# Editing a minibinder against a staphylococcal LysR regulator

The starting design is a 67-residue minibinder that lays two helices against a LysR family HTH-type transcriptional regulator from Staphylococcus. All the structures and binding effects described here are computed, not measured.

Target sequence, possibly one domain of the protein: MKIIQLEYFLAIVKYNSFTKAAQFLHISQPSLTATIKKMEADLGYDLFTRSTKDIKITEKGIQFYRYASELVSTISIHDGKNV

Starting binder: SRELAIMMVEFAVNFLENYKYDTLYSISQNPDLSDEEKKRQKKEIRKLIKERKKRFFEIMMEDMAAQ

On the binder's first helix, Leu4, Met7, Met8, Phe11 and Phe15 cover a largely hydrophobic stretch that includes target Leu43, Tyr45, Phe64, Tyr67 and Leu71, while binder Tyr19 hydrogen-bonds to target His78 and Asp79. On the second, Phe56 rests against target Tyr67 and Leu71, and binder Arg52 and Asp63 form salt bridges with target Glu70 and Arg66. Each variant is built on and compared with the best design so far, called the baseline.

1. Assuming the binder acquires valine 9 to tyrosine and tyrosine 19 to histidine, the complex is predicted to be less stable. His19 touches target Ile75 but lacks tyrosine's hydrogen bonds to His78 and Asp79, and binder Tyr9 only grazes target Tyr67, where valine packs. Either loss could contribute.

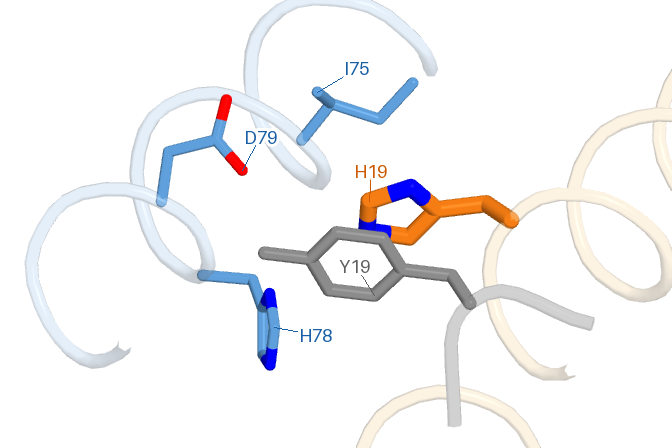
Tyrosine 19 to histidine, with the old side chain gray, the new one orange, and target Ile75, His78 and Asp79 blue. Only one of the repeated predictions is pictured each time, with dashes for its possible hydrogen bonds; a bond that most other predictions lack is treated as absent in the text.

2. The binder is modified through arginine 52 to serine and aspartate 63 to alanine, and its predicted affinity falls sharply. No reliable placement on the target emerges. The short, neutral replacements cannot form the original salt bridges to target Glu70 and Arg66, which may be why.

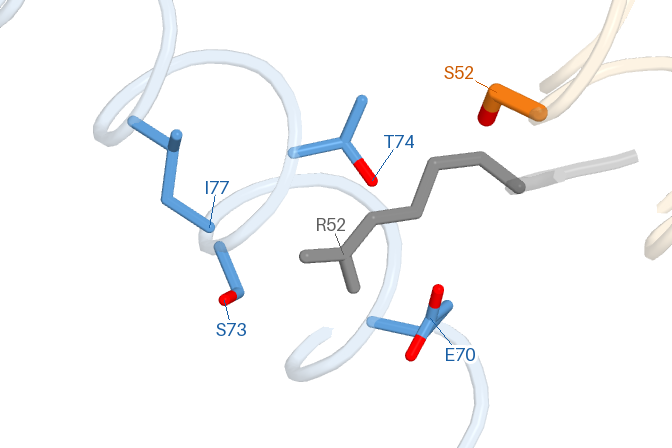
Arginine 52 to serine, near target Glu70 and Thr74.

3. After methionine 7 to phenylalanine and methionine 8 to asparagine, the binder is expected to hold the target more tightly than the baseline does. Phe7 keeps the contact with target Leu43 and adds Tyr45. Asn8 gives up target Met1 and Phe64, stays against Tyr67 and hydrogen-bonds to Tyr45. That tyrosine offers both a ring and a hydroxyl, so an aromatic and polar pair plausibly suits it. Both edits are kept.

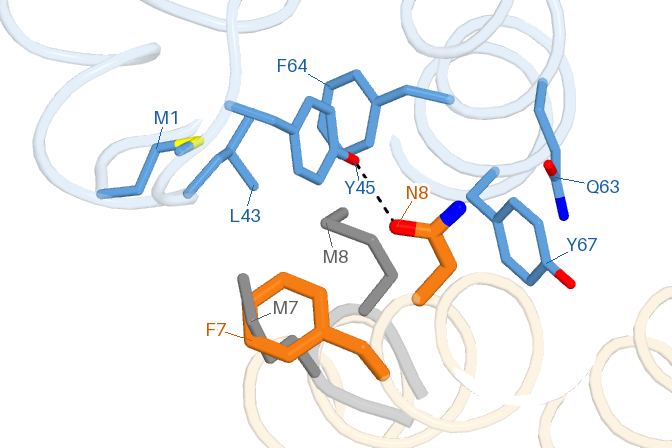
Methionine 7 to phenylalanine and methionine 8 to asparagine, with target Leu43, Tyr45, Phe64 and Tyr67.

4. With tyrosine 19 to glycine and aspartate 63 to tryptophan, the modelled complex is far less stable. Its arrangement is uncertain, but glycine has no side chain to bond with target His78 and Asp79, and bulky tryptophan has no charge to pair with target Arg66.

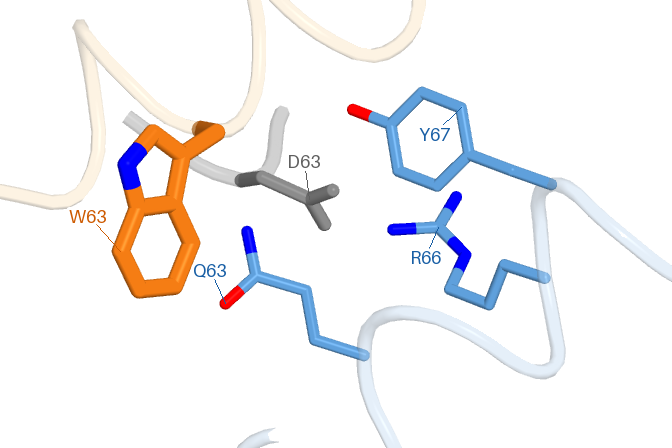
Aspartate 63 to tryptophan, overlaid on the baseline's pose beside target Gln63, Arg66 and Tyr67.

5. The edits are phenylalanine 15 to histidine and leucine 16 to serine, and computed affinity drops steeply. The variant finds no dependable binding position. Both original residues cover target Leu71, and the phenylalanine also reaches Ile3, Leu6 and Ile75, an oily patch that probably suits polar groups poorly.

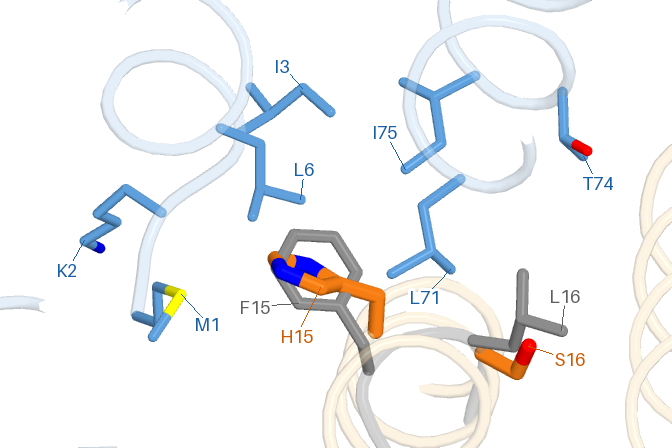
Phenylalanine 15 to histidine and leucine 16 to serine, overlaid on the baseline's pose near target Ile3, Leu6, Leu71 and Ile75.

6. After alanine 12 to proline and arginine 55 to tyrosine, the predicted grip is much looser than the baseline's. Tyr55 meets target Glu70 and removes a positive charge near target Arg66, while Pro12 touches target Tyr67 as well as Leu71. These contacts look harmless, so the likelier cost is proline disrupting the first helix.

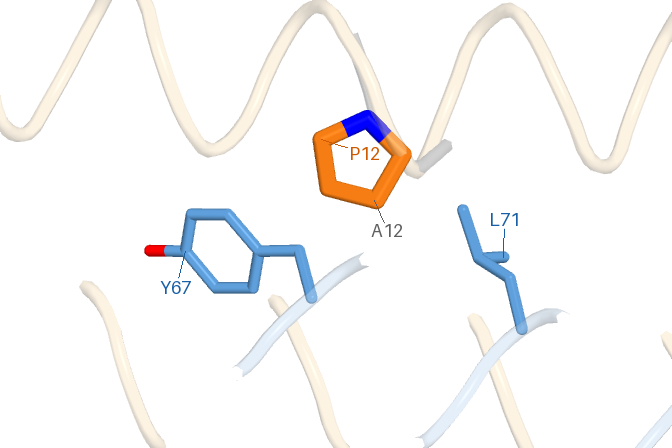
Alanine 12 to proline, beside target Tyr67 and Leu71.

7. If the binder takes on leucine 48 to glutamate and arginine 52 to tyrosine, the complex is expected to be less stable. Glu48 trades packing against target Thr74 and His78 for a hydrogen bond to His78. Tyr52 still touches target Thr74 but loses the hydrogen bond to it and the salt bridge to Glu70. The new bond apparently cannot compensate.

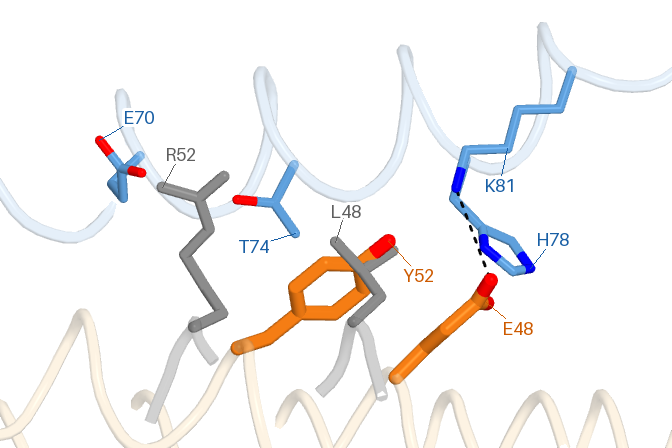
Leucine 48 to glutamate and arginine 52 to tyrosine, with target Glu70, Thr74 and His78.

8. The binder changes through asparagine 8 to serine and phenylalanine 11 to tryptophan, and predicted affinity falls a long way. The shorter Ser8 loses the hydrogen bond to target Tyr45. Trp11 exchanges target Leu43 for Leu6, and its larger ring may fit awkwardly among target Met1, Phe64 and Leu71.

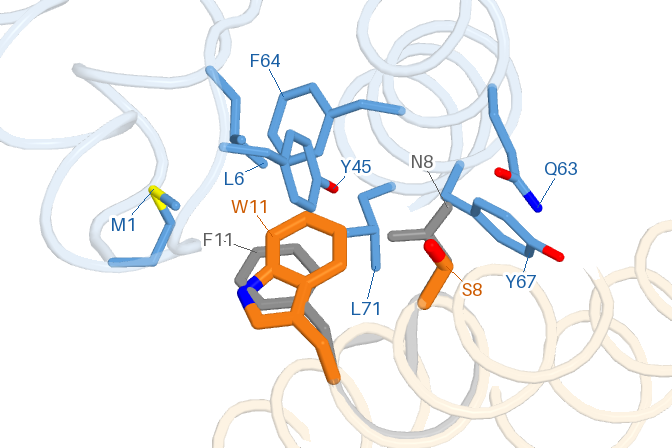
Asparagine 8 to serine and phenylalanine 11 to tryptophan, with target Met1, Leu6, Tyr45 and Phe64.

9. After phenylalanine 15 to tyrosine and arginine 52 to isoleucine, the modelled binder holds on far more loosely than the baseline. Tyr15 hydrogen-bonds to the backbone of target Ile3 but no longer packs against Lys2, Ile3 or Ile75. Ile52 forfeits the polar links to target Glu70 and Thr74. Both changes could be costly.

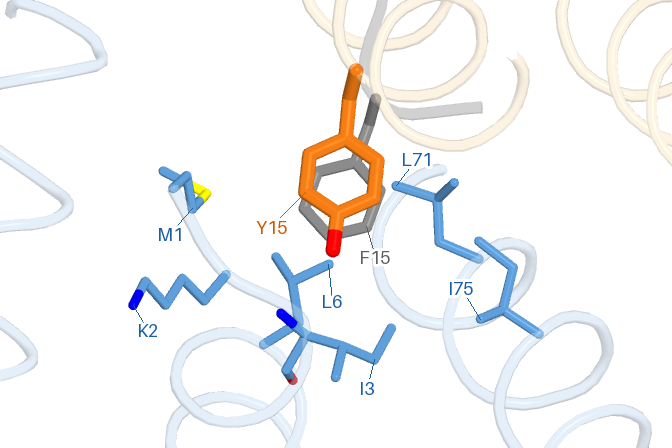
Phenylalanine 15 to tyrosine, among target Met1, Ile3, Leu6, Leu71 and Ile75.

10. Assuming the binder acquires isoleucine 45 to leucine and isoleucine 59 to methionine, the complex is predicted to be more stable. Leu45 keeps the contact with target His78. Met59 stays on target Arg66 and Tyr67 but leaves Glu70, and binder Met60 gains a backbone hydrogen bond to target Tyr67. That bond may help, as may the fact that both replacements suit helices better than isoleucine. Both edits join the baseline.

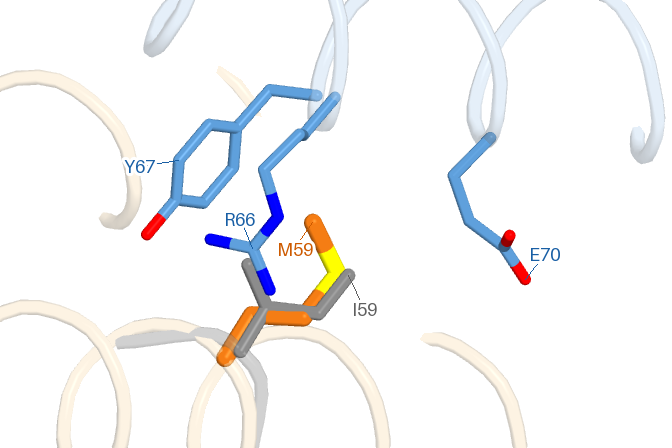
Isoleucine 59 to methionine, beside target Arg66, Tyr67 and Glu70.

11. The edits are alanine 12 to serine and phenylalanine 56 to leucine, and computed affinity holds steady. Ser12 still touches target Leu71, while Leu56 keeps target Tyr67 but loses Glu70 and Leu71. Gains elsewhere, including a hydrogen bond from binder Asn8 to target Gln63, may offset this. The baseline stays.

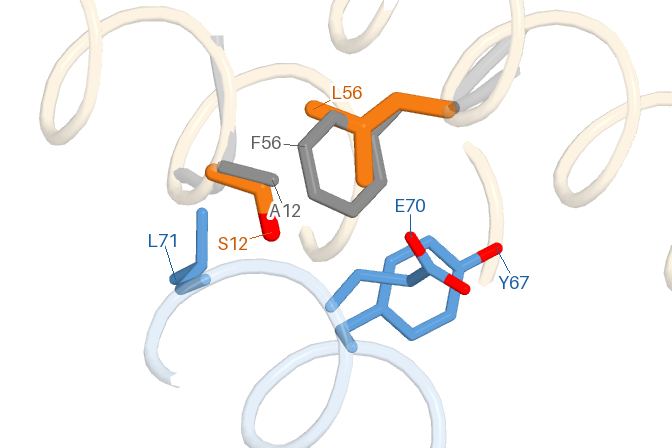
Alanine 12 to serine and phenylalanine 56 to leucine, with target Tyr67, Glu70 and Leu71.

12. After valine 9 to tyrosine and glutamate 17 to aspartate, the binder is expected to hold on more tightly than the baseline. The contacts do not explain it: Tyr9 only brushes target Tyr67, and neither residue at position 17 steadily touches the target. Both edits are kept, and the result points to His19 as the likelier problem in variant 1.

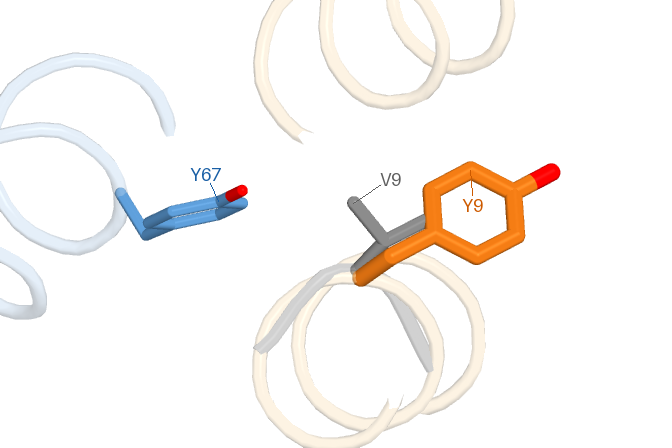
Valine 9 to tyrosine, near target Tyr67.

13. With asparagine 8 to threonine and methionine 60 to serine, the modelled complex is less stable. Ser60 preserves the backbone hydrogen bond to target Tyr67, but Thr8, like serine earlier, misses the bond to target Tyr45. Asparagine's longer reach may matter. Binder Phe11 and Ala12 also lose touch with target Leu71.

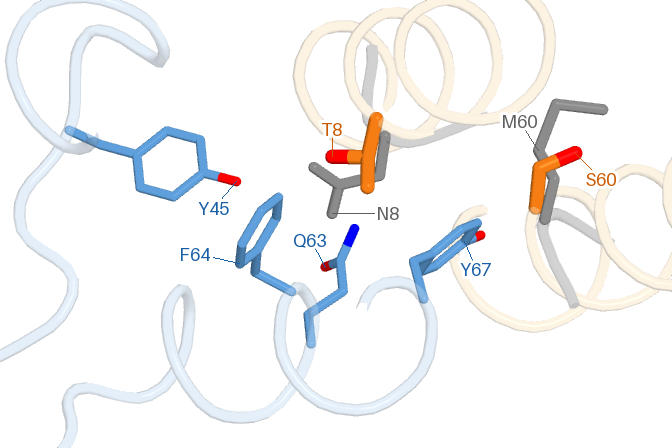
Asparagine 8 to threonine and methionine 60 to serine, with target Tyr45 and Tyr67.

14. The binder is modified through phenylalanine 15 to glutamine and leucine 45 to alanine, and predicted affinity falls sharply. Of the broad patch that phenylalanine covers, Gln15 retains only target Leu71, and the small Ala45 scarcely reaches target His78. Lost packing on both helices is the likely cause.

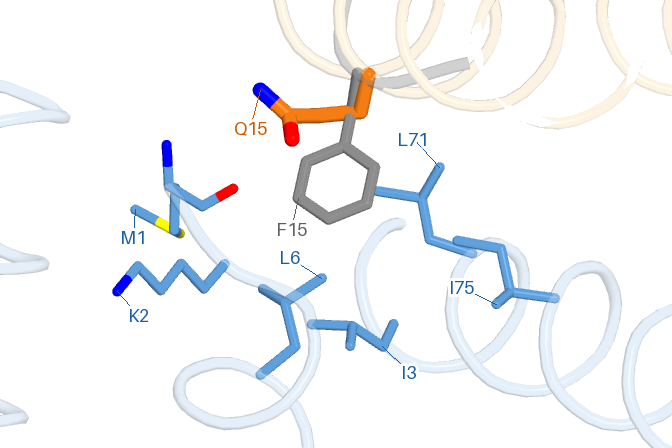
Phenylalanine 15 to glutamine, among target Ile3, Leu6, Leu71 and Ile75.

15. After alanine 12 to serine and lysine 47 to glutamate, the predicted grip is about as tight as the baseline's. Serine sits against target Leu71 as alanine does, and the charge reversal falls on a position with no lasting target contact. Neither edit is kept.

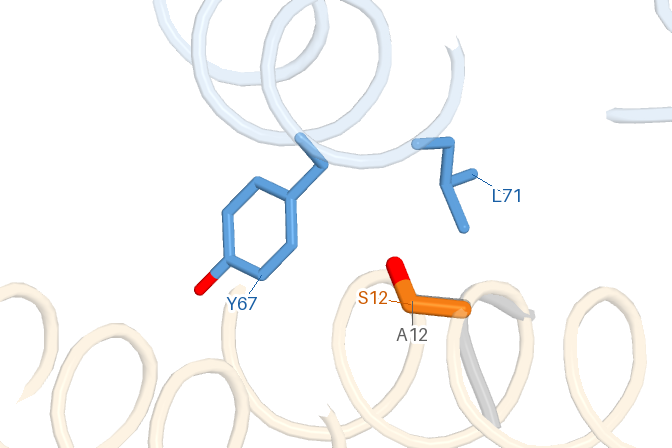
Alanine 12 to serine, beside target Tyr67 and Leu71.

16. If the binder takes on proline 31 to lysine and aspartate 32 to serine, the complex is expected to be about as stable as before. Both positions lie in the loop between the binder's helices and make no steady target contact in either form, which probably explains it. The baseline stays.

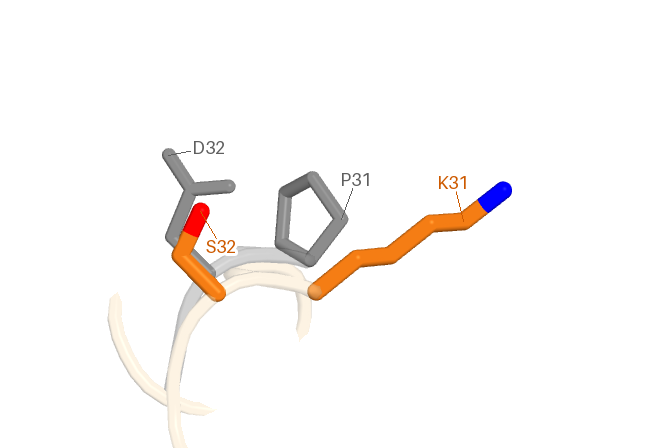
Proline 31 to lysine and aspartate 32 to serine, with no target residue close enough to draw.

17. The edits are methionine 59 to glutamine and methionine 60 to isoleucine, and computed affinity drops steeply. Gln59 leaves target Tyr67 and hardly meets Arg66, and Ile60 loses the backbone hydrogen bond to target Tyr67. Binder Glu62 and Asp63 also lose their respective links to target Arg66 and Gln63, suggesting that this end of the helix loosens.

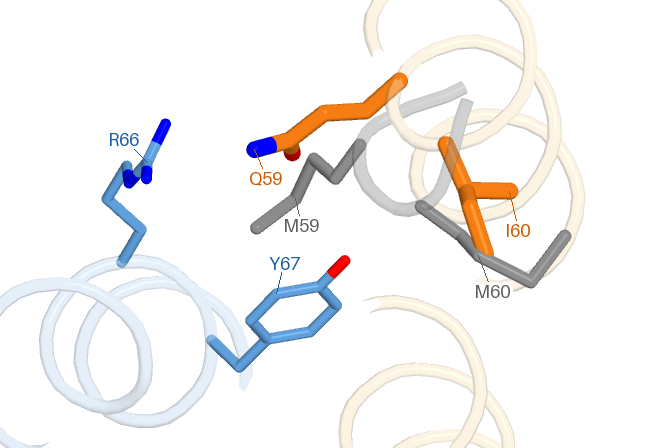
Methionine 59 to glutamine and methionine 60 to isoleucine, with target Arg66 and Tyr67.

18. After alanine 12 to serine and tyrosine 25 to lysine, the modelled binder holds on about as tightly as the baseline. Ser12 again preserves the contact with target Leu71, and position 25 has no consistent target partner before or after. Neither edit is kept.

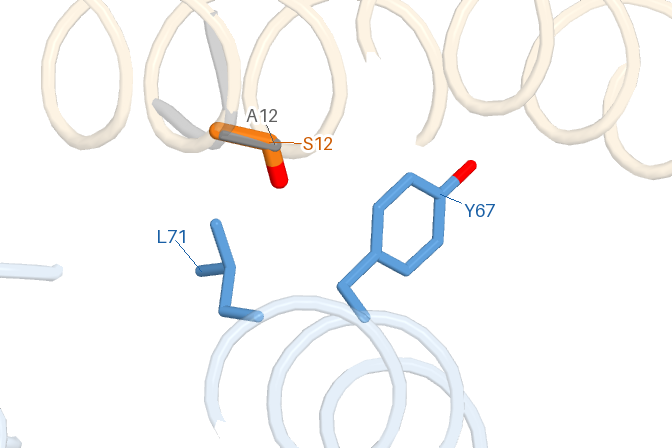
Alanine 12 to serine, next to target Tyr67 and Leu71.

The best design overall is variant 12, which is predicted to bind far better than the start. Its edited residues are Phe7, Asn8, Tyr9, Asp17, Leu45 and Met59.

Final binder: SRELAIFNYEFAVNFLDNYKYDTLYSISQNPDLSDEEKKRQKKELRKLIKERKKRFFEMMMEDMAAQ

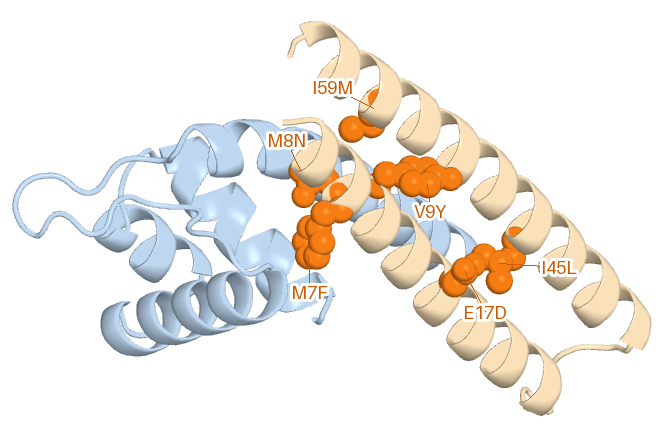
The whole final complex, with the target pale blue, the binder pale orange and the side chains that differ from the start as orange spheres.

So what does this target want? Every edit comes paired with another, so single-position preferences are inferences. The predictions favor a hydrophobic center, with phenylalanine at binder positions 11 and 15 around target Met1 and Leu71. Variants with histidine, tyrosine or glutamine at 15, or tryptophan at 11, all fare much worse. Near target Tyr45, they favor an aromatic ring at binder position 7 and asparagine at 8. On the second helix, they favor leucines at 45 and 48 against target His78, and methionines at 59 and 60 near target Tyr67.

Around that packing, the predictions favor matched polar partners: binder Tyr19 for target His78 and Asp79, binder Arg52 for target Glu70 and Thr74, and binder Asp63 for target Arg66. Binder position 12 accepts alanine or serine, position 56 appears to tolerate leucine, and positions 25, 31, 32 and 47 leave room for change. The things to avoid are proline within the first helix, polar replacements for the main packing residues, and side chains that give up those salt bridges and hydrogen bonds.